Engineer: One arginine stands out on this target, a lone guanidinium among lysines, with an aspartate and several oily leucines nearby. The target is a DUF4252 domain-containing protein from Flavobacteriaceae, possibly only one domain of it, and the binder is a nanobody. Residues are numbered straight along each chain, not by an antibody scheme.

Target: MKKIISLIAILFITINTTAQIKEVSIDSKKNTKKTVRISNINLLGNLIGQLNKESNKDFYSMSYKDFKNTDQSDIKTFAIGNKETVKQYRDIMLTMILNKTNEKTIELEGNTISFKRKSNSIETLITNKDGKTSKMKWITKKHINILFPANKLN

Starting nanobody: QVQLVESGGGLVQTGDSLRLSCAASGRTEDIDLMGWFRQAPGKERELVAAIYQLSGSTYYADFAKGRFTISRDNAKNMLYLRMSSLKPEDTAVYYCAADLADSTSGVGDFFDYWGQGTQVTVSS

Modelled complex:
């Protein structure tokens, strides 16, 4: 049993600077829609994940740097759905770690989401309707809890 | 800071039903995941079932599907495991476990808090 309180505080400071990263990405922006950042993780200048909510709608999405196509610095976004779907999405990854499930694939808002587990980490592969793929960096149970904060999803 | 106390174990016959209870106290508002584990003599502890506070989602091990039901009463801070169609193979010490919403445990045990266990013995 370990507590990583100081690491969480460092991540919150890094999170406060993520507004500069978001301001340059056209792929993460919507000209006519307002979104609110619920949570994010940035490490060494890379967006590991950011949970977004539309301001006037019960609809969430995930933004991330694509770690599959590293010659592109684009931020990608996939839709998740309403708050209930977000909670189920979180629990899929946590349960895979808990019960040591190696792989799971779901269909989500027109995308195919493939999760792979290695030890206590989850890798997410996103295949859009055109068959193009992208990948989130491996995230741990700690990262999942930061990205899907219970106090903001209850 | 979380205490877990199991009850409801005992000696039963093959085919019987039994309900285990787990009373949680302390920082119960911070608990997100609760689960039941079991350990038979000479075997590794294994997950039986789990339930998430945030979503209400449940998980069952293959041997428990269709026979066991996990449930939670948040007002009473109680976790339950209803076991039906019990078999001699279900004989074990059953443990309640809890994990906080901000837990960083992920290398060793997934759960930070454990009860002392309650014995279930299923005779032929």
């Amino acid at each position: 049993m370990k507590k990583i309180i100081s690491l969480i505080a460092i991540l919150f400071i890094t999170i406060n600077t993520t507004a500069q990263i978001k301001e340059v990405s056209i792929d993460s922006k919507k000209n006519t829609k307002k979104t609110v950042r619920i949570s994010n993780i940035n490490l060494l200048g890379n967006l590991i994940g950011q949970l977004n909510k539309e301001s006037n709608k019960d609809f969430y999405s995930m933004s991330y740097k694509d770690f599959k196509n590293t010659d592109q610095s684009d931020i990608k976004t996939f839709a998740i759905g309403n708050k209930e779907t977000v909670k189920q999405y979180r629990d899929i990854m946590l349960t895979m770690i808990l019960n040591k499930t190696n792989e799971k694939t779901i269909e989500l808002e027109g995308n195919t989401i493939s999760f792979k587990r290695k030890s206590n980490s989850i890798e997410t592969l996103i295949t859009n309707k055109d068959g193009k793929t992208s990948k989130m960096k491996w995230i741990t149970k700690k990262h999942i809890n930061i990205l899907f904060p219970a106090n903001k999803l209850n | 800071q979380v205490q877990l106390v199991e009850s409801g174990g005992g000696l039963v016959q093959t085919g019987d039903s039994l309900r285990l209870s787990c009373a949680a106290s302390g920082r119960t508002e911070d608990i997100d995941l609760m689960g039941w584990f079991r350990q038979a003599p000479g075997k590794e502890r294994e997950l039986v079932a789990a339930i998430y506070q945030l979503s209400g989602s449940t998980y069952y091990a293959d041997f428990a599907k269709g026979r066991f039901t996990i449930s939670r009463d948040n007002a009473k801070n109680m976790l339950y495991l209803r076991m039906s169609s019990l078999k001699p193979e279900d004989t074990a010490v059953y443990y309640c476990a809890a994990d906080l919403a901000d837990s960083t445990s992920g290398v060793g045990d997934f759960f930070d808090y454990w009860g002392q266990g309650t014995q279930v013995t299923v005779s032929s």

What holds the two together at the outset?

Analyst: Everything here, structures and outcomes alike, is computed and not measured, so whether any of these designs truly binds is unknown. In the model, the arginine is the target's Arg90, and the binder's Asp32, in the first variable loop (CDR1), forms a salt bridge with it. In CDR2, Tyr52, Leu54, Ser55 and Tyr59 lie along the target's helices. In CDR3, Asp99 pairs with the target's Lys141, while Phe110 and Phe111 cover its Leu98. The framework residue Leu47 also packs on Leu98.

Engineer: Trial 1 is F110L. The binder's Phe110 packs on the target's Ile97, Leu98 and Lys141, and its backbone hydrogen-bonds to Lys141. What happens?

Analyst: The change is predicted to be very harmful, so the starting design remains the current lead. The model can't place Leu110 with confidence. Leucine is oily too, but it is smaller and has no aromatic ring, which probably leaves this patch less well covered.

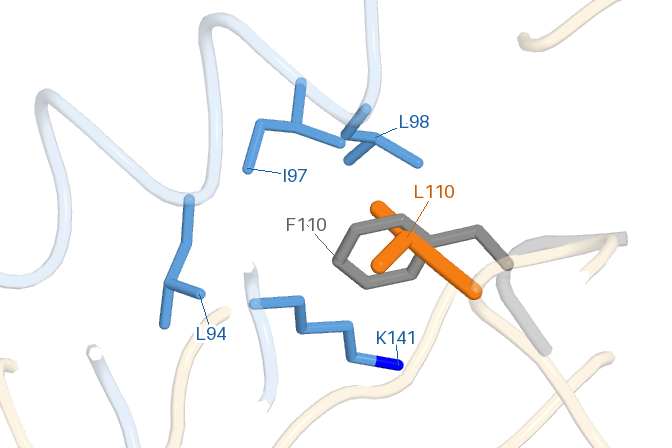
Close-up of F110L, laid onto the earlier design's pose, with the old side chain gray, the new one orange and the target's Leu94, Ile97, Leu98 and Lys141 blue. In every panel, a dashed line is a polar contact in that particular model; the discussion ignores those that don't recur across predictions.

Engineer: Trial 2 pairs T104S with F111T, both in CDR3. Thr104 packs on the target's Lys142, and Phe111 on its Leu98.

Analyst: Computed binding goes down sharply, and the lead stays put. Neither new residue has a trustworthy position. Threonine is small and polar, so it likely serves the oily Leu98 poorly, though the pair can't be separated.

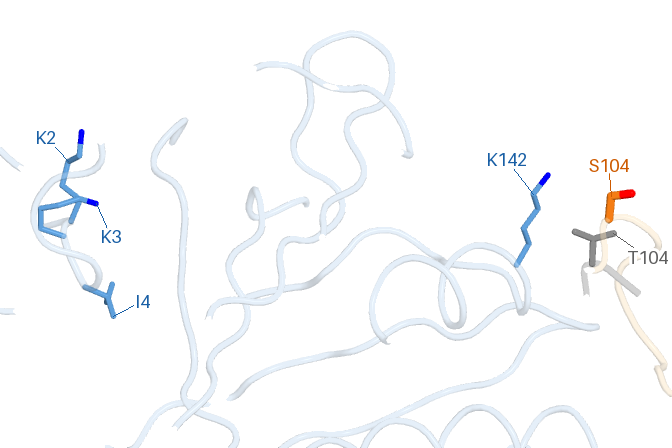
Close-up of T104S with the target's Lys2, Lys3, Ile4 and Lys142.

Engineer: Trial 3 combines S55D and D99L. Ser55 hydrogen-bonds to the target's Asp91; Asp99 makes the salt bridge with Lys141.

Analyst: The calculation strongly disfavors the pair, and it is dropped. Both new side chains are placed too uncertainly to read contacts. Charge is the likely trouble: one change sets an acid beside an acid, and the other removes the acid facing a lysine. Their shares remain unknown.

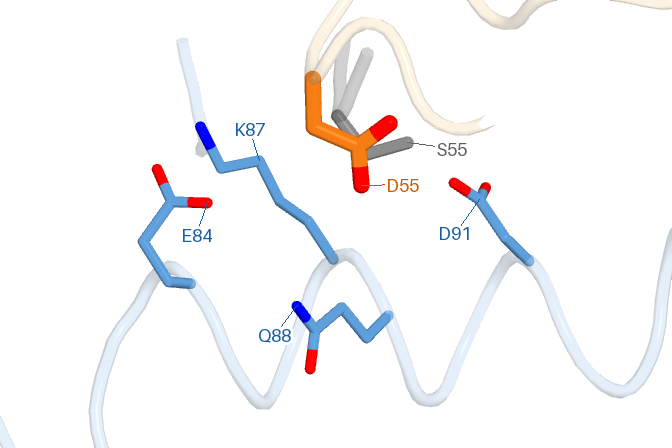
Close-up of S55D, laid onto the earlier design's pose, with the target's Glu84, Lys87, Gln88 and Asp91.

Engineer: Trial 4 is L54P, in CDR2. Leu54 packs on the target's Lys87, Arg90, Ala150, Leu153 and Asn154, and its backbone hydrogen-bonds to Lys87.

Analyst: This single change is predicted to destabilize the complex badly, so Leu54 stays. Pro54 has no reliable placement. Proline is more compact and rigid than leucine, so it probably can't cover the same broad surface.

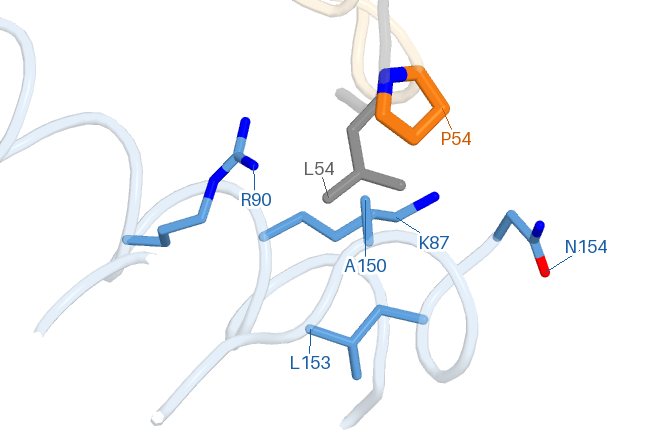
Close-up of L54P, laid onto the earlier design's pose, with the target's Lys87, Arg90, Ala150, Leu153 and Asn154.

Engineer: Trial 5 keeps L54P in play and adds L33V. Leu33, in CDR1, only grazes the target's Leu98. Does the company change anything?

Analyst: No rescue appears: the pair is predicted to be very harmful, and neither change is kept. The model is unsure of both new residues. L54P is enough to account for the loss, since it does comparable damage alone, so this says little about valine at 33.

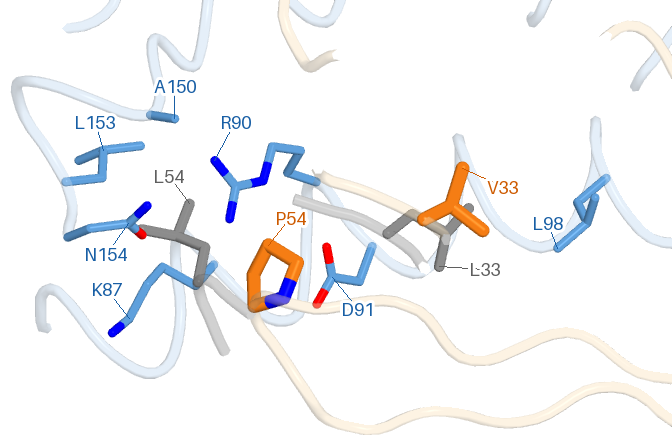
Close-up of L54P and L33V with the target's Lys87, Arg90, Asp91, Leu98, Ala150, Leu153 and Asn154.

Engineer: Trial 6 is L33S on its own, at that same lightly touching CDR1 position.

Analyst: This one is predicted to be helpful, and the design with Ser33 becomes the current lead. Ser33 makes no lasting contact with the target, so the contacts don't explain the gain. They show only that little was there to lose.

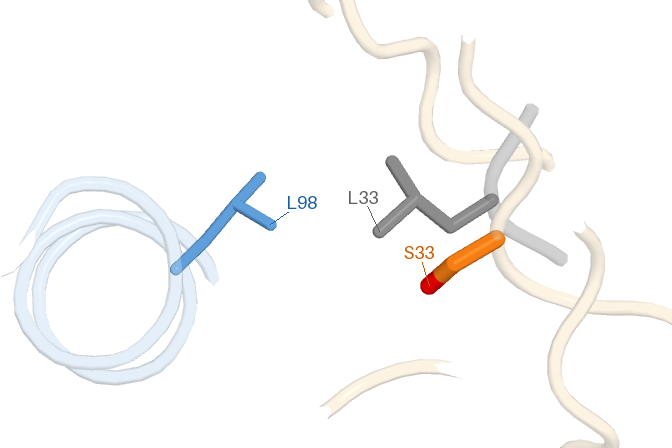
Close-up of L33S with the target's Leu98.

Engineer: Trial 7 makes D32Y and T104W in the new lead. Asp32 holds the salt bridge with the target's Arg90, and Thr104 now has only a light touch on Lys142.

Analyst: Predicted binding is greatly diminished, and the lead keeps Asp32 and Thr104. Neither aromatic newcomer settles into a dependable pose. Tyrosine lacks the negative charge that answers Arg90, a plausible cause, but tryptophan at 104 may share the blame.

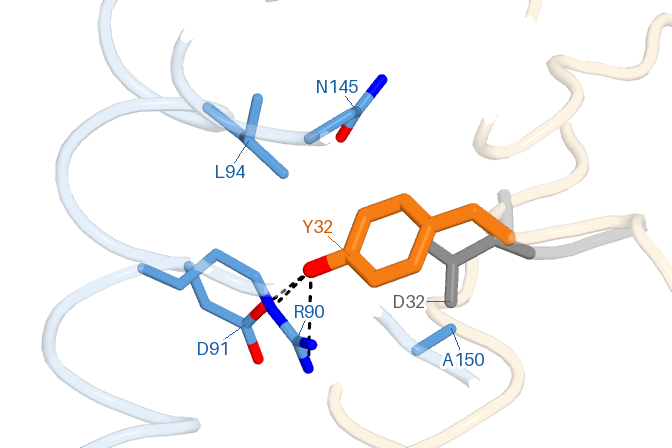
Close-up of D32Y with the target's Arg90, Asp91, Leu94, Asn145 and Ala150.

Engineer: Trial 8 joins Y52I to S103D. Tyr52 packs on the target's Asp91 and Leu94 and hydrogen-bonds to Thr95, including its backbone. Ser103 lies loosely near Lys141, Lys142 and Asn145.

Analyst: The pair is strongly disfavored by the calculation and goes no further. Both replacements lack a confident position. Isoleucine's side chain can't hydrogen-bond, so the links to Thr95 are a likely loss. What the new acid at 103 does is unresolved.

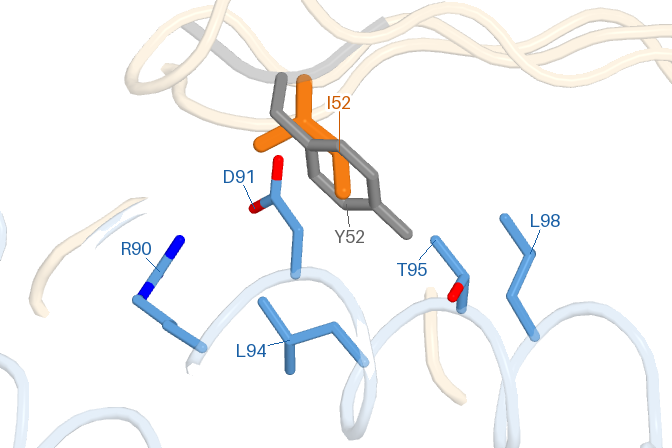
Close-up of Y52I with the target's Arg90, Asp91, Leu94, Thr95 and Leu98.

Engineer: Trial 9 is S105N. Ser105, in CDR3, sits at the fringe of the target's Lys141 and Lys142.

Analyst: The change is predicted to be harmless, with essentially no shift either way, so the lead keeps Ser105. Asn105 retains a faint touch on Lys141, and the binder's Ser55 now packs on Lys87. One small polar residue replaces another at the edge, which fits a neutral result.

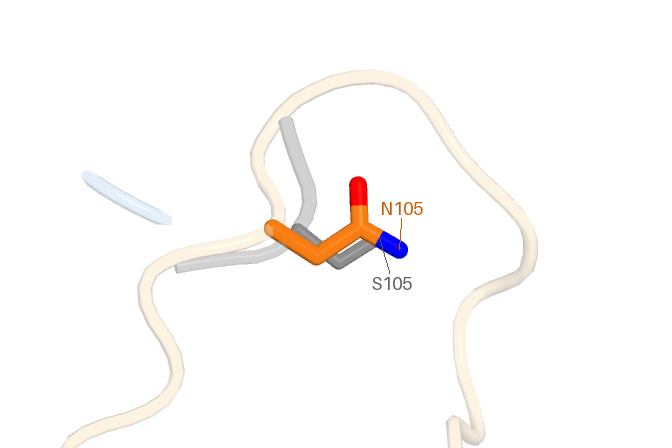
Close-up of S105N, with the old binder laid onto the new pose and no target residue close enough to be drawn.

Engineer: Trial 10 is A101L, also in CDR3. Ala101 makes slight contact with the target's Asn145 and Ala150.

Analyst: Computed binding falls steeply, and Ala101 remains. Yet Leu101 is placed well enough to pack on Ala150, a firmer contact than before. The contacts don't explain the loss; leucine's extra bulk may carry a cost that they don't show.

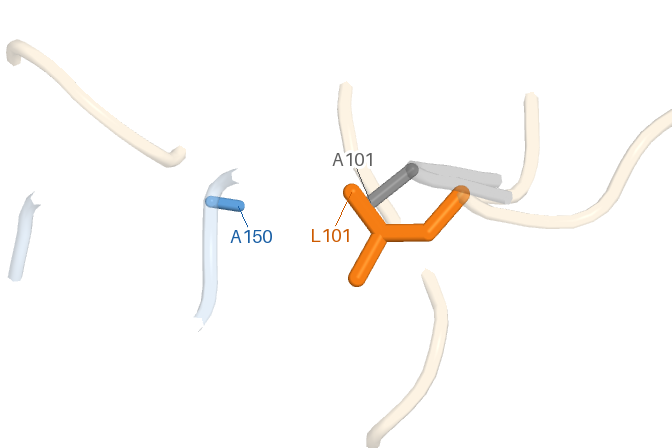
Close-up of A101L with the target's Ala150.

Engineer: Trial 11 brings S55W and Y59D together in CDR2. Ser55 hydrogen-bonds to the target's Asp91. Tyr59 packs on Thr95 and Asn99, with a hydrogen bond to Asn99.

Analyst: Together they are predicted to be severely harmful, and the lead is unchanged. The model commits to no position for either. Tryptophan is far larger than serine and may not fit where a small polar group sat, but Y59D could matter as much.

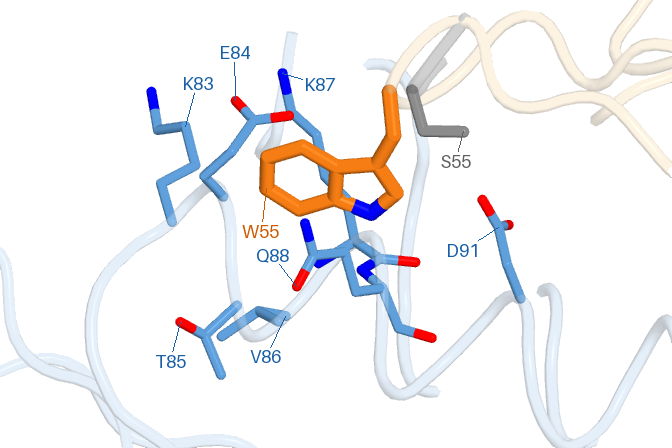
Close-up of S55W, laid onto the earlier design's pose, with the target's Lys83, Glu84, Thr85, Val86, Lys87, Gln88 and Asp91.

Engineer: Trial 12 tries methionine twice, as L54M and F110M. Leu54 covers the target's Lys87, Arg90, Ala150, Leu153 and Asn154; Phe110 covers Leu94, Ile97, Leu98 and Lys141.

Analyst: The complex is predicted to be heavily destabilized, so both originals stay. Neither methionine has a clear pose. Both swaps keep an oily side chain, so oiliness alone seems not to be enough; shape probably counts too. Which methionine hurts more is unknown.

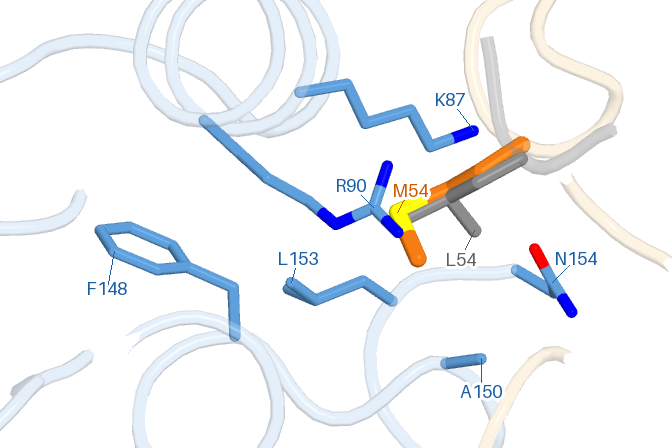
Close-up of L54M with the target's Lys87, Arg90, Phe148, Ala150, Leu153 and Asn154.

Engineer: Trial 13 is D30S with S57G. Asp30, in CDR1, has no lasting contact with the target, and Ser57, in CDR2, just reaches Asp91.

Analyst: The calculation favors this pair, and both changes join Ser33 in the current lead. Ser30 still makes no contact, and Gly57 still just reaches Asp91. Ser55 now packs on the target's Lys87, but the neutral S105N showed that too, so it doesn't explain the gain. Nor can the credit be divided.

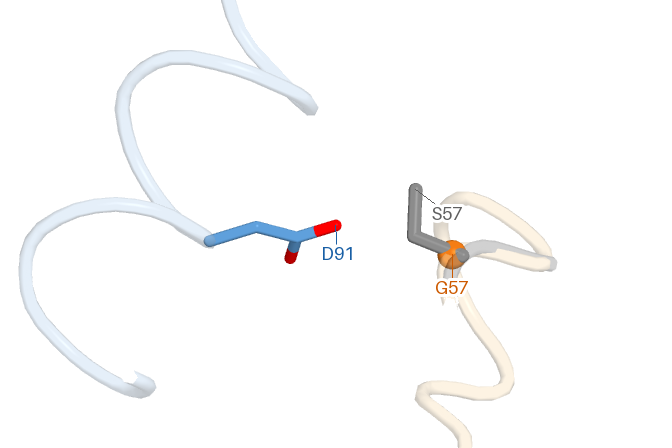
Close-up of S57G with the target's Asp91.

Engineer: Trial 14 is D32G plus G106S. Asp32 has its salt bridge with the target's Arg90, and Gly106 lightly meets Asn120 and Lys142.

Analyst: Predicted to be harmful, plainly though not drastically, the pair is set aside. Neither Gly32 nor Ser106 keeps a steady contact. Glycine has no charge to offer Arg90, which probably contributes, though G106S is not tested separately.

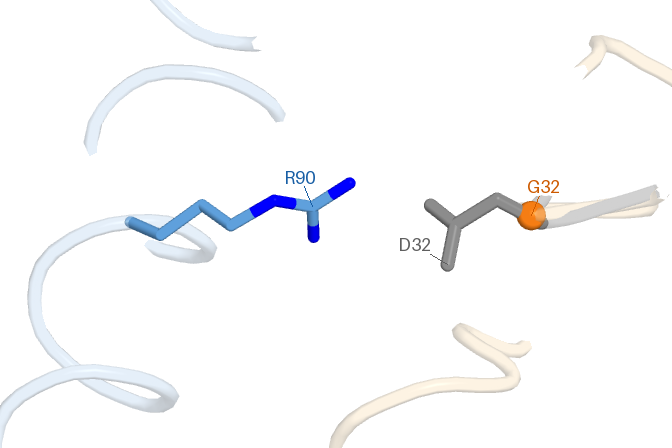
Close-up of D32G with the target's Arg90.

Engineer: Trial 15 returns to Y52I, this time alone. Tyr52 still packs on the target's Asp91 and Leu94 and hydrogen-bonds to Thr95.

Analyst: Alone, it is still predicted to be very harmful, and Tyr52 stays. Ile52 has no settled pose. So the swap needs no partner to do damage, consistent with the tyrosine's hydrogen bonds being worth keeping.

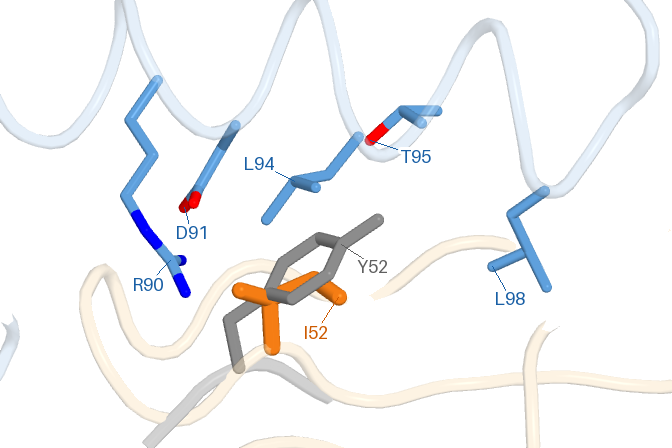
Close-up of Y52I with the target's Arg90, Asp91, Leu94, Thr95 and Leu98.

Engineer: Trial 16 is Y59V with A101I. Tyr59 packs on the target's Thr95 and Asn99; Ala101 only brushes Asn145 and Ala150.

Analyst: The pair is predicted to boost binding, and both changes enter the current lead. Val59 keeps Thr95 but gives up Asn99, while Ile101 packs on Ala150. That new oily contact may help, but Leu101 made it too and fared badly, so contact alone can't be the whole reason.

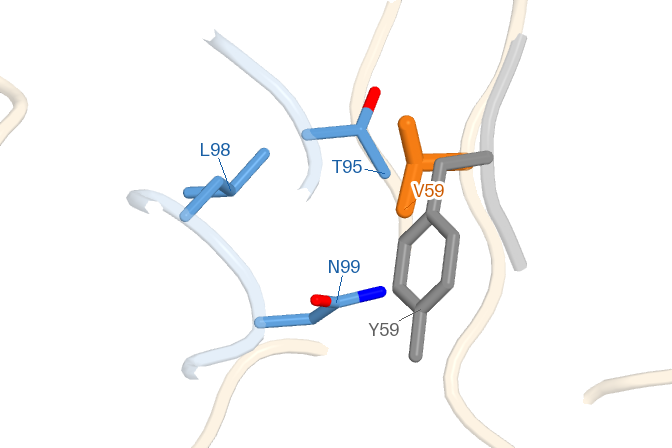
Close-up of Y59V with the target's Thr95, Leu98 and Asn99.

Engineer: Trial 17 is D32P with V59T. Asp32 bridges to the target's Arg90, and Val59 packs on Thr95.

Analyst: Computed binding drops a long way, and neither change is kept. Thr59 still packs on Thr95 and even adds a hydrogen bond to Asn99, but Pro32 barely meets Arg90. The lost charge pairing is the likelier cause, though the two changes were not tried apart.

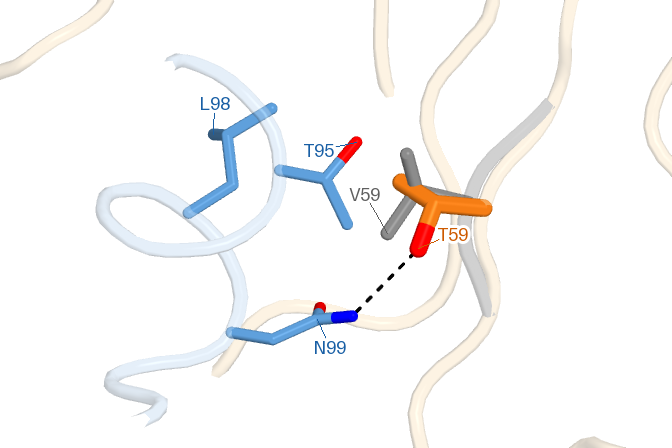
Close-up of V59T, with the old binder laid onto the new pose and the target's Thr95, Leu98 and Asn99.

Engineer: Which design stands at the end, and what does it carry?

Analyst: The lead from trial 16 is the overall best, predicted to be far better than the start. It carries D30S, L33S, S57G, Y59V and A101I.

Final design: QVQLVESGGGLVQTGDSLRLSCAASGRTESIDSMGWFRQAPGKERELVAAIYQLSGGTVYADFAKGRFTISRDNAKNMLYLRMSSLKPEDTAVYYCAADLIDSTSGVGDFFDYWGQGTQVTVSS

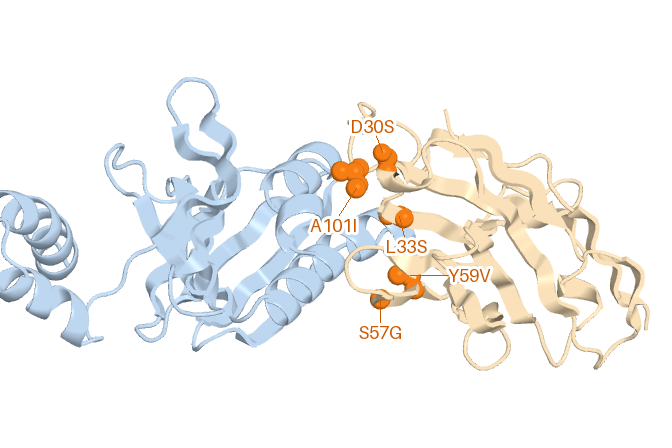
The whole final complex, target pale blue and binder pale orange, with the side chains that differ from the start as orange spheres.

Engineer: What does this target want from a binder?

Analyst: The predictions favor an oily, aromatic center with acids placed against the target's basic residues. Position 110 wants phenylalanine over Leu94, Ile97, Leu98 and Lys141: leucine alone fails there, and methionine fails in company. Phe111 probably matters for Leu98 too, though it was only changed alongside Thr104. Position 52 wants tyrosine, which both packs and hydrogen-bonds, and position 54 wants leucine; proline there is costly by itself.

An acid at 32 suits Arg90. Tyrosine, glycine and proline all did worse there, but always with a second change. Asp99 opposite Lys141 and a small polar Ser55 beside Asp91 look worth keeping, on similarly paired evidence.

Position 59 accepts valine, at least together with Ile101. Position 101 is touchy: isoleucine is favored in that pair, while leucine alone is not. At the quiet positions 30, 33 and 57, small residues are favored, for reasons the contacts don't reveal.

What to avoid, then, is trimming the aromatics, stripping the acids that face Arg90 and Lys141, or judging a change only by the contacts it gains.